# Reshaping a nanobody against a muconolactone isomerase domain

The target is a bacterial muconolactone isomerase domain-containing protein: MLVMGIFKLRKPAGMSDKEFYTVWQKESEAAMEAVRQGAIKAVWKAAGNPWVIAVIDVGSGDDIDHALQGLPIWRMGYQQMVESIEWIPLRPYENWAEDLKRLAAEAA

The starting binder is a nanobody (VHH): EVQLQASGGGFVQPGGSLRLSCAASGSISSLPYVGWFRQAPGKEREFVSAISTGRSGFSYYADSVKGRFTISRDNSKNTVYLQMNSLRAEDTATYYCAPHQIFVLPSEIEYWGQGTQVTVSS

Modelled complex:
């Protein structure tokens, strides 16, 4: 199952810029390795926002939680740097295109 | 503490197949993932494949082996397998299995058991 995660980061009160970016740097190293390993299909930094967007292919919600537990932010105890995560399940567009053939033919 | 031991390596001709085994000293379900890694002479150890020990059996592969290698597990035997098909000379390496977690770097893995040698040559 393809799932898109939108991670919105926020520097917590009392954290320095140096600490915030240092932790994010470790997070970025782990993310790039996960892409090389094929655990993540792709990852982007949102331009102009402190957001990270990732697309993963998982077997179940268990894999999502196991992935989160492996993140440097989680392992190092910096969960407060994550303001929110939005999870959006995805379908391959070609599968939707096949549905559309049927839906267009059946429409009243 | 679960210890993992790789075995099943050998000599094979290009295009051939081998199946490696990773036997666990205890229940592999106590680990989130089991990973296969390899190291060729003079090169850094690299990721090959990993499988979730949970119900999903979710697995993922390095691009260089995708479509040729299949990772699987048998929890009742506490064993993870790597089926290697369409082997090439560049697959020649010592293969290791280790506990794995997504987002953990290979350099952060503390325990490496004995590897098993795979040699692909005509």
């Amino acid at each position: 199952m393809l799932v898109m995660g939108i991670f919105k980061l926020r520097k917590p009160a009392g954290m320095s810029d140096k600490e915030f970016y240092t932790v994010w740097q470790k997070e970025s190293e782990a993310a790039m390795e996960a892409v090389r390993q094929g655990a993540i299909k792709a990852v982007w930094k949102a331009a102009g926002n402190p957001w990270v967007i990732a697309v993963i292919d998982v077997g179940s919600g268990d894999d999502i939680d196991h992935a989160l537990q492996g993140l440097p932010i989680w392992r190092m105890g910096y969960q407060q740097m994550v303001e929110s995560i939005e999870w959006i399940p995805l379908r391959p567009y070609e599968n939707w295109a096949e549905d559309l053939k049927r839906l267009a033919a059946e429409a009243a | 503490e679960v210890q993992l031991q790789a075995s099943g390596g050998g000599f094979v001709q290009p295009g051939g197949s081998l199946r490696l085994s990773c036997a666990a000293s205890g229940s592999i379900s106590s680990l989130p993932y089991v990973g296969w890694f390899r190291q060729a002479p003079g090169k850094e150890r690299e990721f090959v494949s990993a499988i979730s020990t949970g119900r999903s059996g979710f697995s993922y592969y390095a691009d260089s082996v995708k479509g040729r290698f299949t990772i699987s597990r048998d929890n009742s035997k506490n064993t993870v397998y790597l089926q290697m098909n369409s082997l090439r000379a560049e697959d020649t390496a010592t293969y290791y299995c280790a506990p794995h977690q997504i987002f953990v770097l290979p350099s952060e893995i503390e325990y490496w058991g004995q590897g098993t040698q795979v040699t692909v040559s005509s």

Residues are numbered sequentially along each chain, without an antibody numbering scheme. All structures and outcomes here are model predictions, so experiments might show something different.

The site includes target helices carrying Glu33, Gln37, Asp63, His66 and Arg75, and a strand running from Asp57 to Ser60. The binder's CDR2 meets the strand, with Phe58 against target Asp57 and Val58, while Ser56 hydrogen-bonds to target Asp63. In CDR3, His100 hydrogen-bonds to target Gln37, Glu108 forms a salt bridge with target Arg75, and Phe103 lies in a hydrophobic patch that includes target Ala30, Ala34, Ile40, Ala67 and Leu71. Each mutant is built on, and compared with, the running best.

## Phe58→Val and Val104→Lys

Predicted affinity holds about level, and the starting design remains the running best. The binder's smaller Val58 shifts from target Asp57 and Val58 to target Val58 and Gly59, while framework Tyr60 picks up target Asp57. In CDR3, Lys104 gives up valine's contact with target Arg75 and only grazes target Glu33 and Gln37. Gains and losses may cancel.

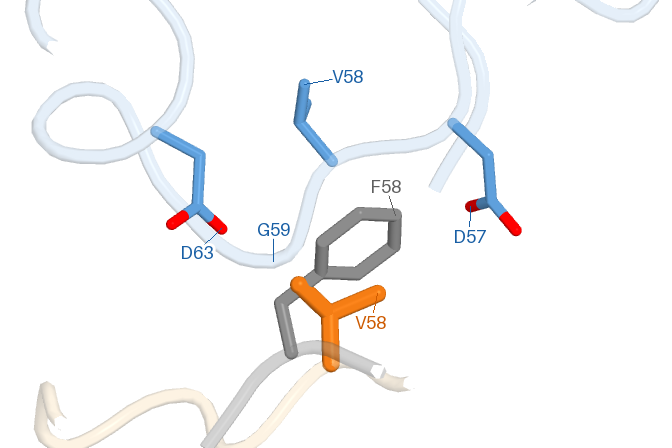
Phe58→Val beside target Asp57, Val58, Gly59 and Asp63, with the old side chain in gray, the new one in orange and target residues in blue. These views use one predicted model apiece and draw its polar contacts as dashes; only those that persist from model to model count as bonds in the text.

## Phe58→Leu and Phe103→Leu

This mutant is predicted to bind worse and is dropped. Both substitutions trade an aromatic ring for a smaller, branched side chain, one at the target's strand and one at its hydrophobic patch. No reliable binding pose emerges, so contacts cannot explain the decline.

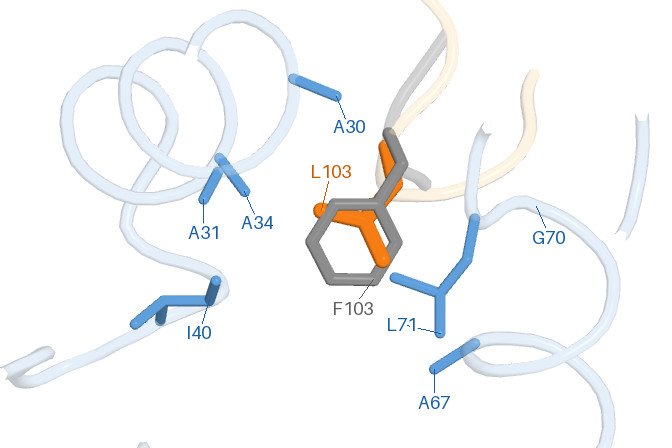
Phe103→Leu among target Ala30, Ala31, Ala34, Ile40, Ala67, Gly70 and Leu71.

## Phe103→Gly and Leu105→Lys

The modelled interface improves, making this the running best. Gly103 vacates the hydrophobic patch, and CDR3 loses its links to target Arg75. Instead, the backbones of Gly103, Val104 and framework Tyr61 hydrogen-bond to target Gln37, and CDR1's Tyr33 reaches target His66. Lys105 lies against target Glu33 as leucine did, now with a complementary charge. Glycine may let the loop settle more comfortably, though either substitution could be responsible.

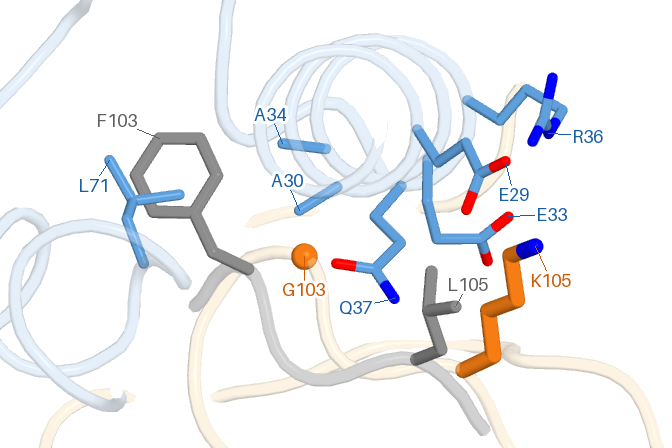
Phe103→Gly and Leu105→Lys with target Glu29, Ala30, Glu33, Ala34 and Gln37.

## Ser56→Leu and Phe58→Leu

These CDR2 substitutions are computed to be unfavorable and are not kept. Leu56 touches target Gly59 but cannot make serine's hydrogen bond to target Asp63. Leu58 rests on target Asp57 and Val58, whereas phenylalanine had come to reach Asp63. Leaving that carboxylate with fewer partners is a plausible cost.

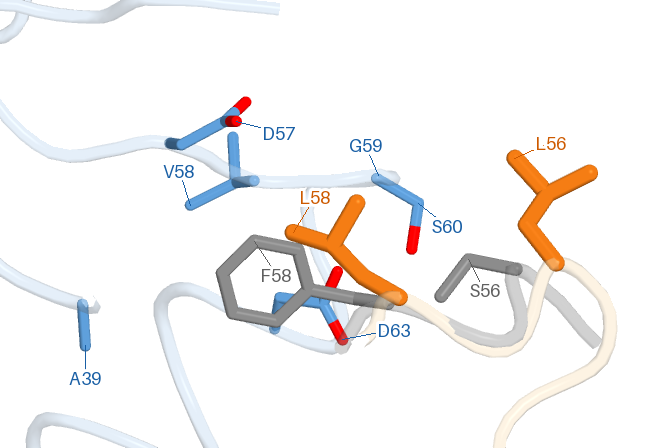
Ser56→Leu and Phe58→Leu beside target Asp57, Val58, Gly59 and Asp63.

## Ser56→Asp and Pro106→Ile

Predicted affinity falls sharply, so the running best stands. Asp56 hydrogen-bonds to target Ser60 rather than Asp63, and brings a negative charge close to target Asp62 and Asp63, suggesting repulsion. In CDR3, Ile106 loses proline's faint contact with target Glu33 and may also alter the loop's shape.

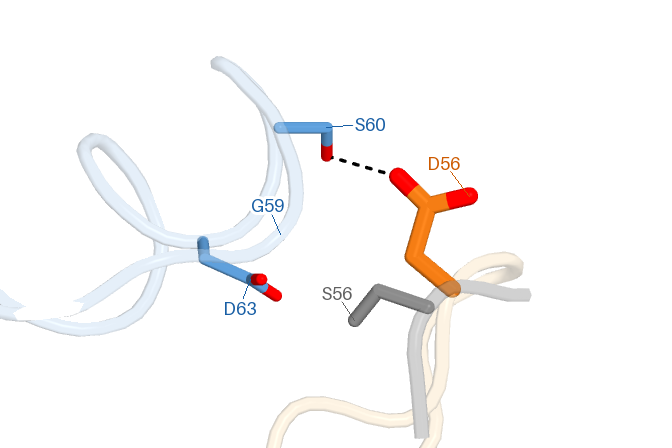
Ser56→Asp near target Gly59, Ser60 and Asp63.

## Ser52→Asn and His100→Trp

The modelled interaction gets stronger, and both substitutions are carried forward. In CDR2, Ser52 had no lasting contact, whereas the longer Asn52 hydrogen-bonds to target Asp63 and His66. Trp100 replaces histidine's hydrogen bond to target Gln37 with packing by its broad ring. CDR1's Pro32 also meets target His66, while Tyr60 and Tyr61 let go of target Gln37. The added polar bonds and the larger ring could both help.

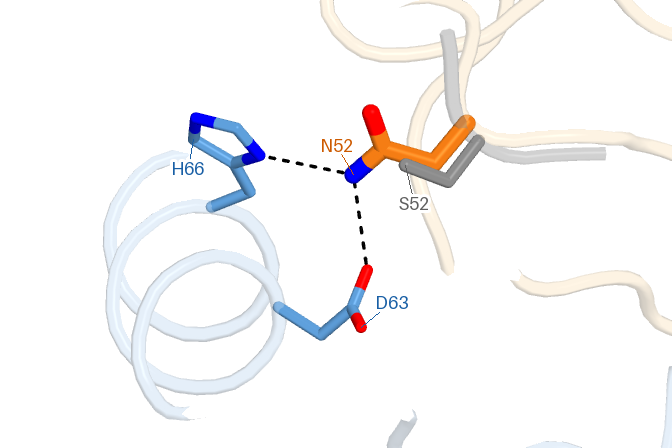
Ser52→Asn with target Asp63 and His66.

## Ser56→Asp and Val104→Trp

Here the modelled interface deteriorates badly, and the mutant is discarded. It has no dependable pose from which to read new contacts. Aspartate may again be repelled by target Asp63, serine's partner, but the bulky Trp104 could also disturb a stretch of backbone that was bonded to target Gln37.

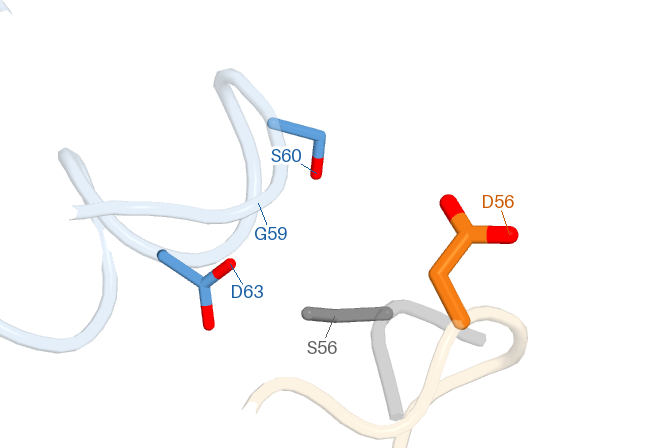
Ser56→Asp, laid onto the earlier design's pose, near target Gly59, Ser60 and Asp63.

## Ser56→Asn and Lys105→Tyr

The pair is computed to be roughly neutral and is not adopted. Asn56 keeps the hydrogen bond to target Asp63 and adds contacts with target Gly59 and Ser60. It resembles aspartate without the charge, which supports the idea of repulsion. Tyr105 still lies against target Glu33 and bonds to the backbone of target Glu29, while Asn52 loses its bond to target His66.

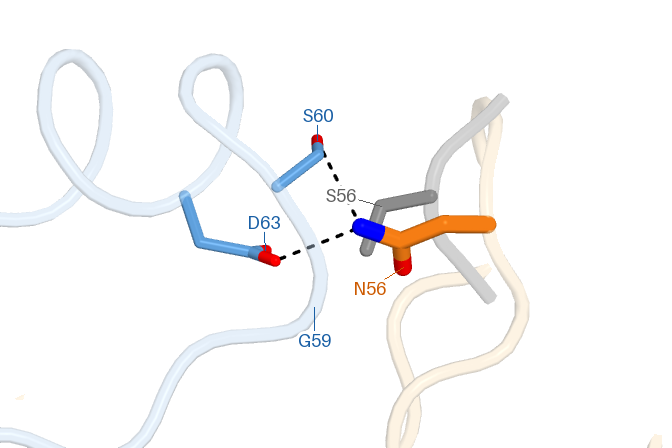
Ser56→Asn beside target Gly59, Ser60 and Asp63.

## Tyr33→Phe and Asn52→Ser

This mutant is predicted to bind about as well as the running best, which stays. Phe33 retains the contact with target His66 but lacks the hydroxyl through which tyrosine bonded to target Asp63. Ser52 now bonds to Asp63, though not to His66. Since reverting position 52 is tolerated here, Trp100 may have supplied much of the earlier gain.

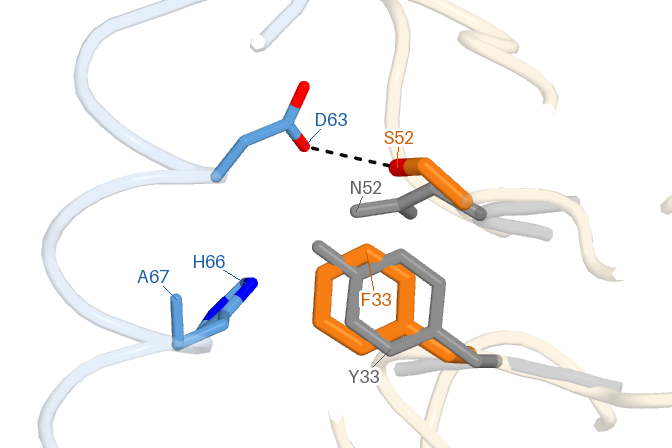
Tyr33→Phe and Asn52→Ser with target Asp63, His66 and Ala67.

## Phe58→His, Val104→Lys and Ile109→Tyr

Predicted affinity rises, and this triple mutant becomes the running best. His58 preserves the packing along target Asp57, Val58 and Gly59 and adds a hydrogen bond to Asp57, so a polar ring seems suited to this acidic strand. Lys104 loses valine's backbone bond to target Gln37, but Gln101 gains one, and Lys105 forms a salt bridge with target Glu29. CDR3 position 109 makes no steady contact before or after. The individual contributions cannot be separated.

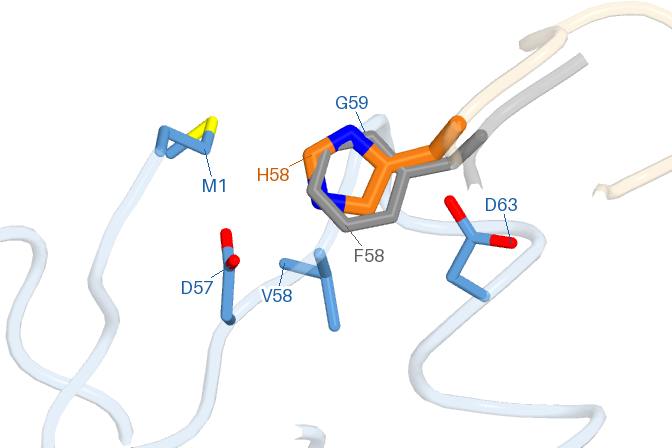
Phe58→His alongside target Asp57, Val58, Gly59 and Asp63.

## Trp100→Tyr and Ile102→Gln

The modelled interaction gets much weaker, and neither CDR3 substitution is retained. Tyr100 both touches and hydrogen-bonds to target Gln37, but Gln101's backbone bond to it disappears. Ile102 spanned target Ala39 and Ala67, whereas Gln102 reaches only Ala39. A polar amide probably fits poorly between those methyl groups, and the smaller ring at 100 may add to the loss.

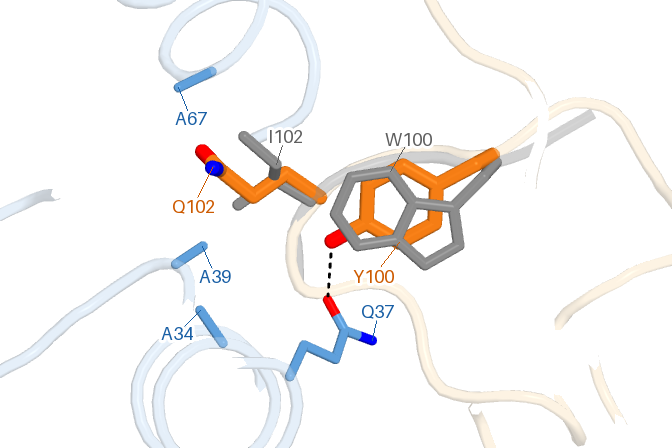
Trp100→Tyr and Ile102→Gln with target Ala34, Gln37, Ala39 and Ala67.

## Tyr33→Lys and Trp100→Leu

Predicted to bind far worse, this mutant is set aside. Lys33 holds neither of tyrosine's partners, target Asp63 and His66, despite a charge that might attract the aspartate. Leu100 only brushes target Gln37. Contacts from neighboring Pro32, Gln101 and Lys105 also vanish, suggesting that one or both rings help seat the loops.

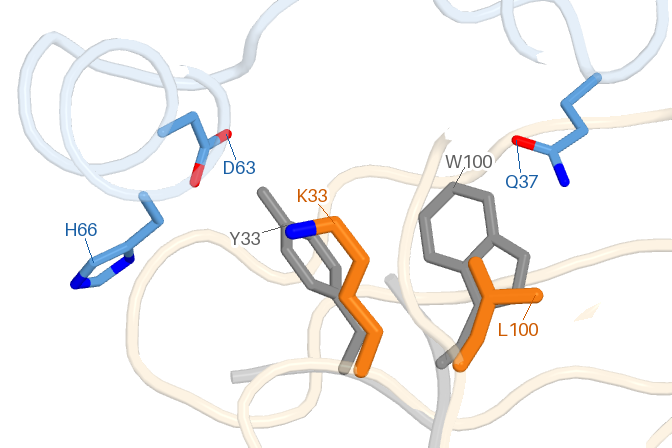
Tyr33→Lys and Trp100→Leu near target Gln37, Asp63 and His66.

## Ser56→Ala and Trp100→Arg

A steep fall in predicted affinity leaves the running best in place. Alanine lacks the hydroxyl that bonded to target Asp63, and arginine puts a flexible, charged chain where a ring covered target Gln37. Either could matter, but the pose is too uncertain to show what replaces those contacts.

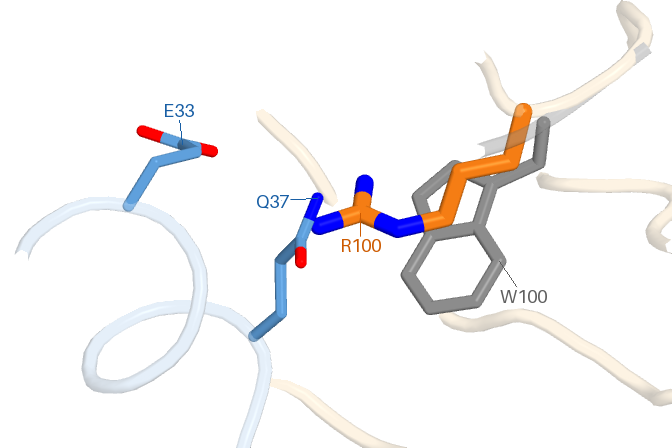
Trp100→Arg, laid onto the earlier design's pose, beside target Glu33 and Gln37.

## Gly103→Ser and Pro106→Lys

The modelled interface deteriorates, so both are left behind. Ser103 keeps the backbone bond to target Gln37 and touches target Ala30, but neighboring Ile102 slips off target Ala39. Lys106 finds no stable partner where proline grazed target Glu33. Glycine's flexibility or proline's rigidity may be helping to shape CDR3.

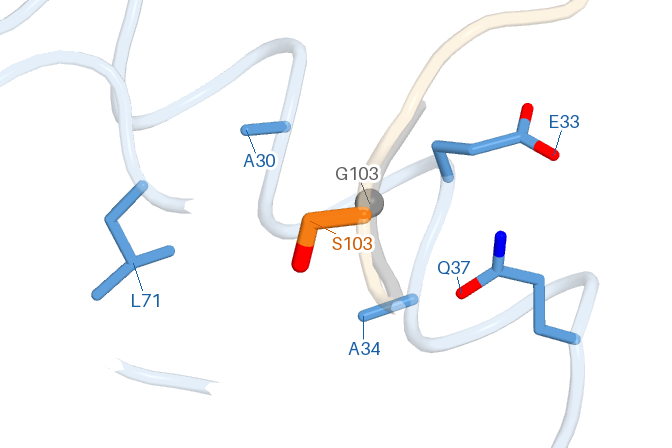
Gly103→Ser with target Ala30, Glu33, Ala34, Gln37 and Leu71.

## Ser56→Ala and Gly103→Tyr

This combination is computed to be highly unfavorable and is rejected. Ala56 loses serine's contacts with target Gly59 and Asp63. Tyr103 fills the hydrophobic patch and bonds to the backbone of target Ala67. However, the backbone bonds from positions 101 and 103 to target Gln37 disappear, as does Lys105's salt bridge. Filling the patch may pull CDR3 out of position.

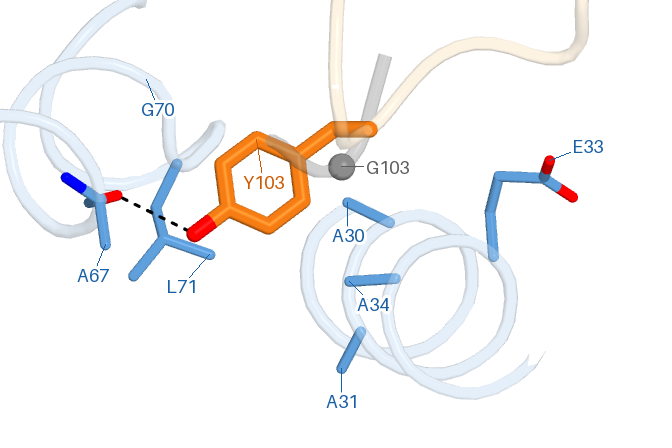
Gly103→Tyr among target Ala30, Ala34, Ala67, Gly70 and Leu71.

## Tyr33→His and Lys104→Arg

Predicted affinity is essentially unchanged, as is the running best. His33 loses tyrosine's contacts with target Asp63 and His66, so these appear dispensable. Where lysine hardly touched the target, Arg104 makes a backbone bond to target Gln37, although its charge sits near target Arg75. Gln101 gains a bond to the backbone of target His66, perhaps offsetting the losses.

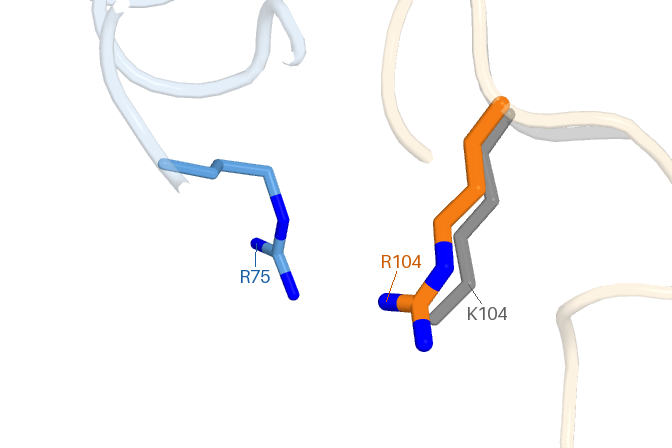
Lys104→Arg near target Arg75.

## Tyr33→Trp and Ser56→Thr

The modelled interaction is about equally strong, and the running best is retained. Trp33 rests against target Asp63 in place of tyrosine's hydrogen bond and its contact with target His66. Thr56 keeps a hydroxyl, and with it the bond to target Asp63, which probably explains why it is tolerated. CDR2's Arg55 gains a salt bridge with target Asp62, without a net predicted benefit.

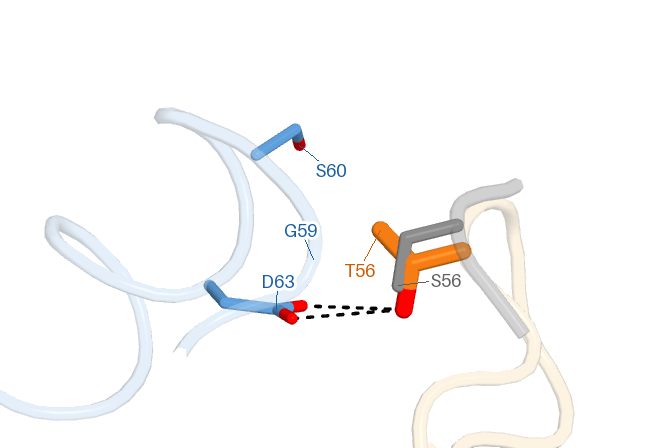
Ser56→Thr beside target Gly59, Ser60 and Asp63.

## Ile102→Thr, Gly103→Phe and Lys104→Gln

Predicted affinity drops heavily, and the mutant goes no further. The shorter, polar Thr102 loses isoleucine's hold on target Ala39 and Ala67. Phe103 returns to the hydrophobic patch and, as with tyrosine, the backbone bonds from positions 101 and 103 and Lys105's salt bridge are lost. New bonds from Trp100 and Gln104's backbone to target Gln37 apparently cannot compensate.

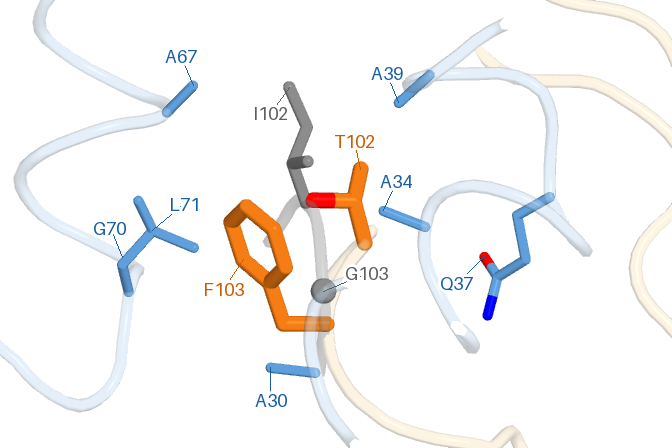
Ile102→Thr and Gly103→Phe with target Ala30, Ala34, Gln37, Ala39, Ala67 and Leu71.

## His58→Phe, Trp100→His and Gly103→Phe

Restoring these starting residues is computed to be strongly unfavorable, and they are not kept. Phe58 cannot hydrogen-bond to target Asp57, His100 bonds to target Gln37 without tryptophan's packing, and Phe103 trades its backbone bond for the hydrophobic patch. Lys105 ends up near the like-charged target Arg36. The result suggests that these positions together account for much of the earlier progress.

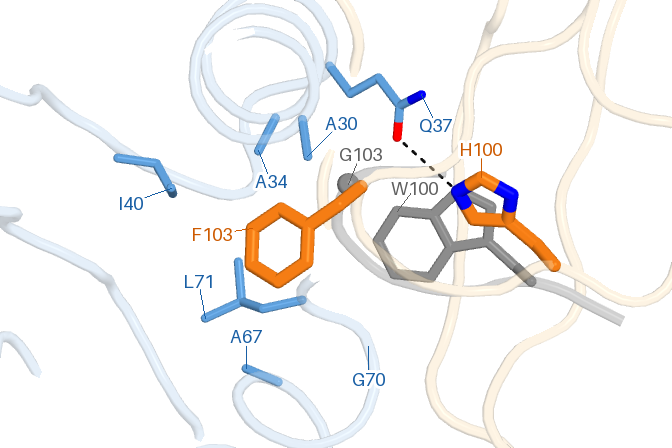
Trp100→His and Gly103→Phe with target Ala30, Ala34, Gln37, Ile40, Ala67 and Leu71.

## The best design

The overall best carries Ser52→Asn, Phe58→His, His100→Trp, Phe103→Gly, Val104→Lys, Leu105→Lys and Ile109→Tyr. It is predicted to bind far better than the starting design, with a confidently modelled interface.

Its sequence is: EVQLQASGGGFVQPGGSLRLSCAASGSISSLPYVGWFRQAPGKEREFVSAINTGRSGHSYYADSVKGRFTISRDNSKNTVYLQMNSLRAEDTATYYCAPWQIGKKPSEYEYWGQGTQVTVSS

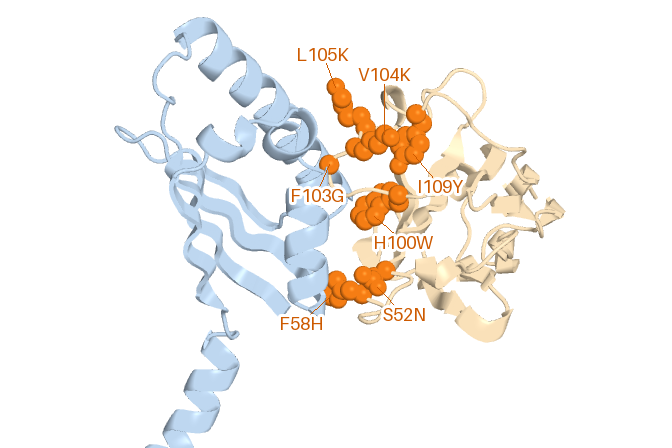
The whole final complex, with the target in pale blue, the binder in pale orange and side chains that differ from the start as orange spheres.

## What this target wants from a binder

The predictions favor a CDR3 arranged around target Gln37, although every mutant combines substitutions, so preferences at single positions are inferences. Trp100 offers that glutamine a broad ring, and Gln101 and Gly103 offer backbone hydrogen bonds. Hydrophobic Ile102 suits target Ala39 and Ala67, while Lys105 complements target Glu29 and Glu33, though tyrosine is also tolerated there.

Toward the acidic strand and target Asp63, the predictions favor uncharged hydrogen-bond donors on the binder: histidine at 58, serine, threonine or asparagine at 56, and asparagine or serine at 52. Binder position 33 accepts a range of aromatic rings, and position 104 takes lysine or arginine.

The changes to avoid are those that accompany weaker predicted binding: an acidic or nonpolar residue at 56, leucine at 58, a polar residue at 102, and replacement of Trp100, Gly103 or Pro106. The target's hydrophobic patch looks inviting, but the predictions favor leaving it unfilled by position 103 and keeping the loop's backbone against target Gln37.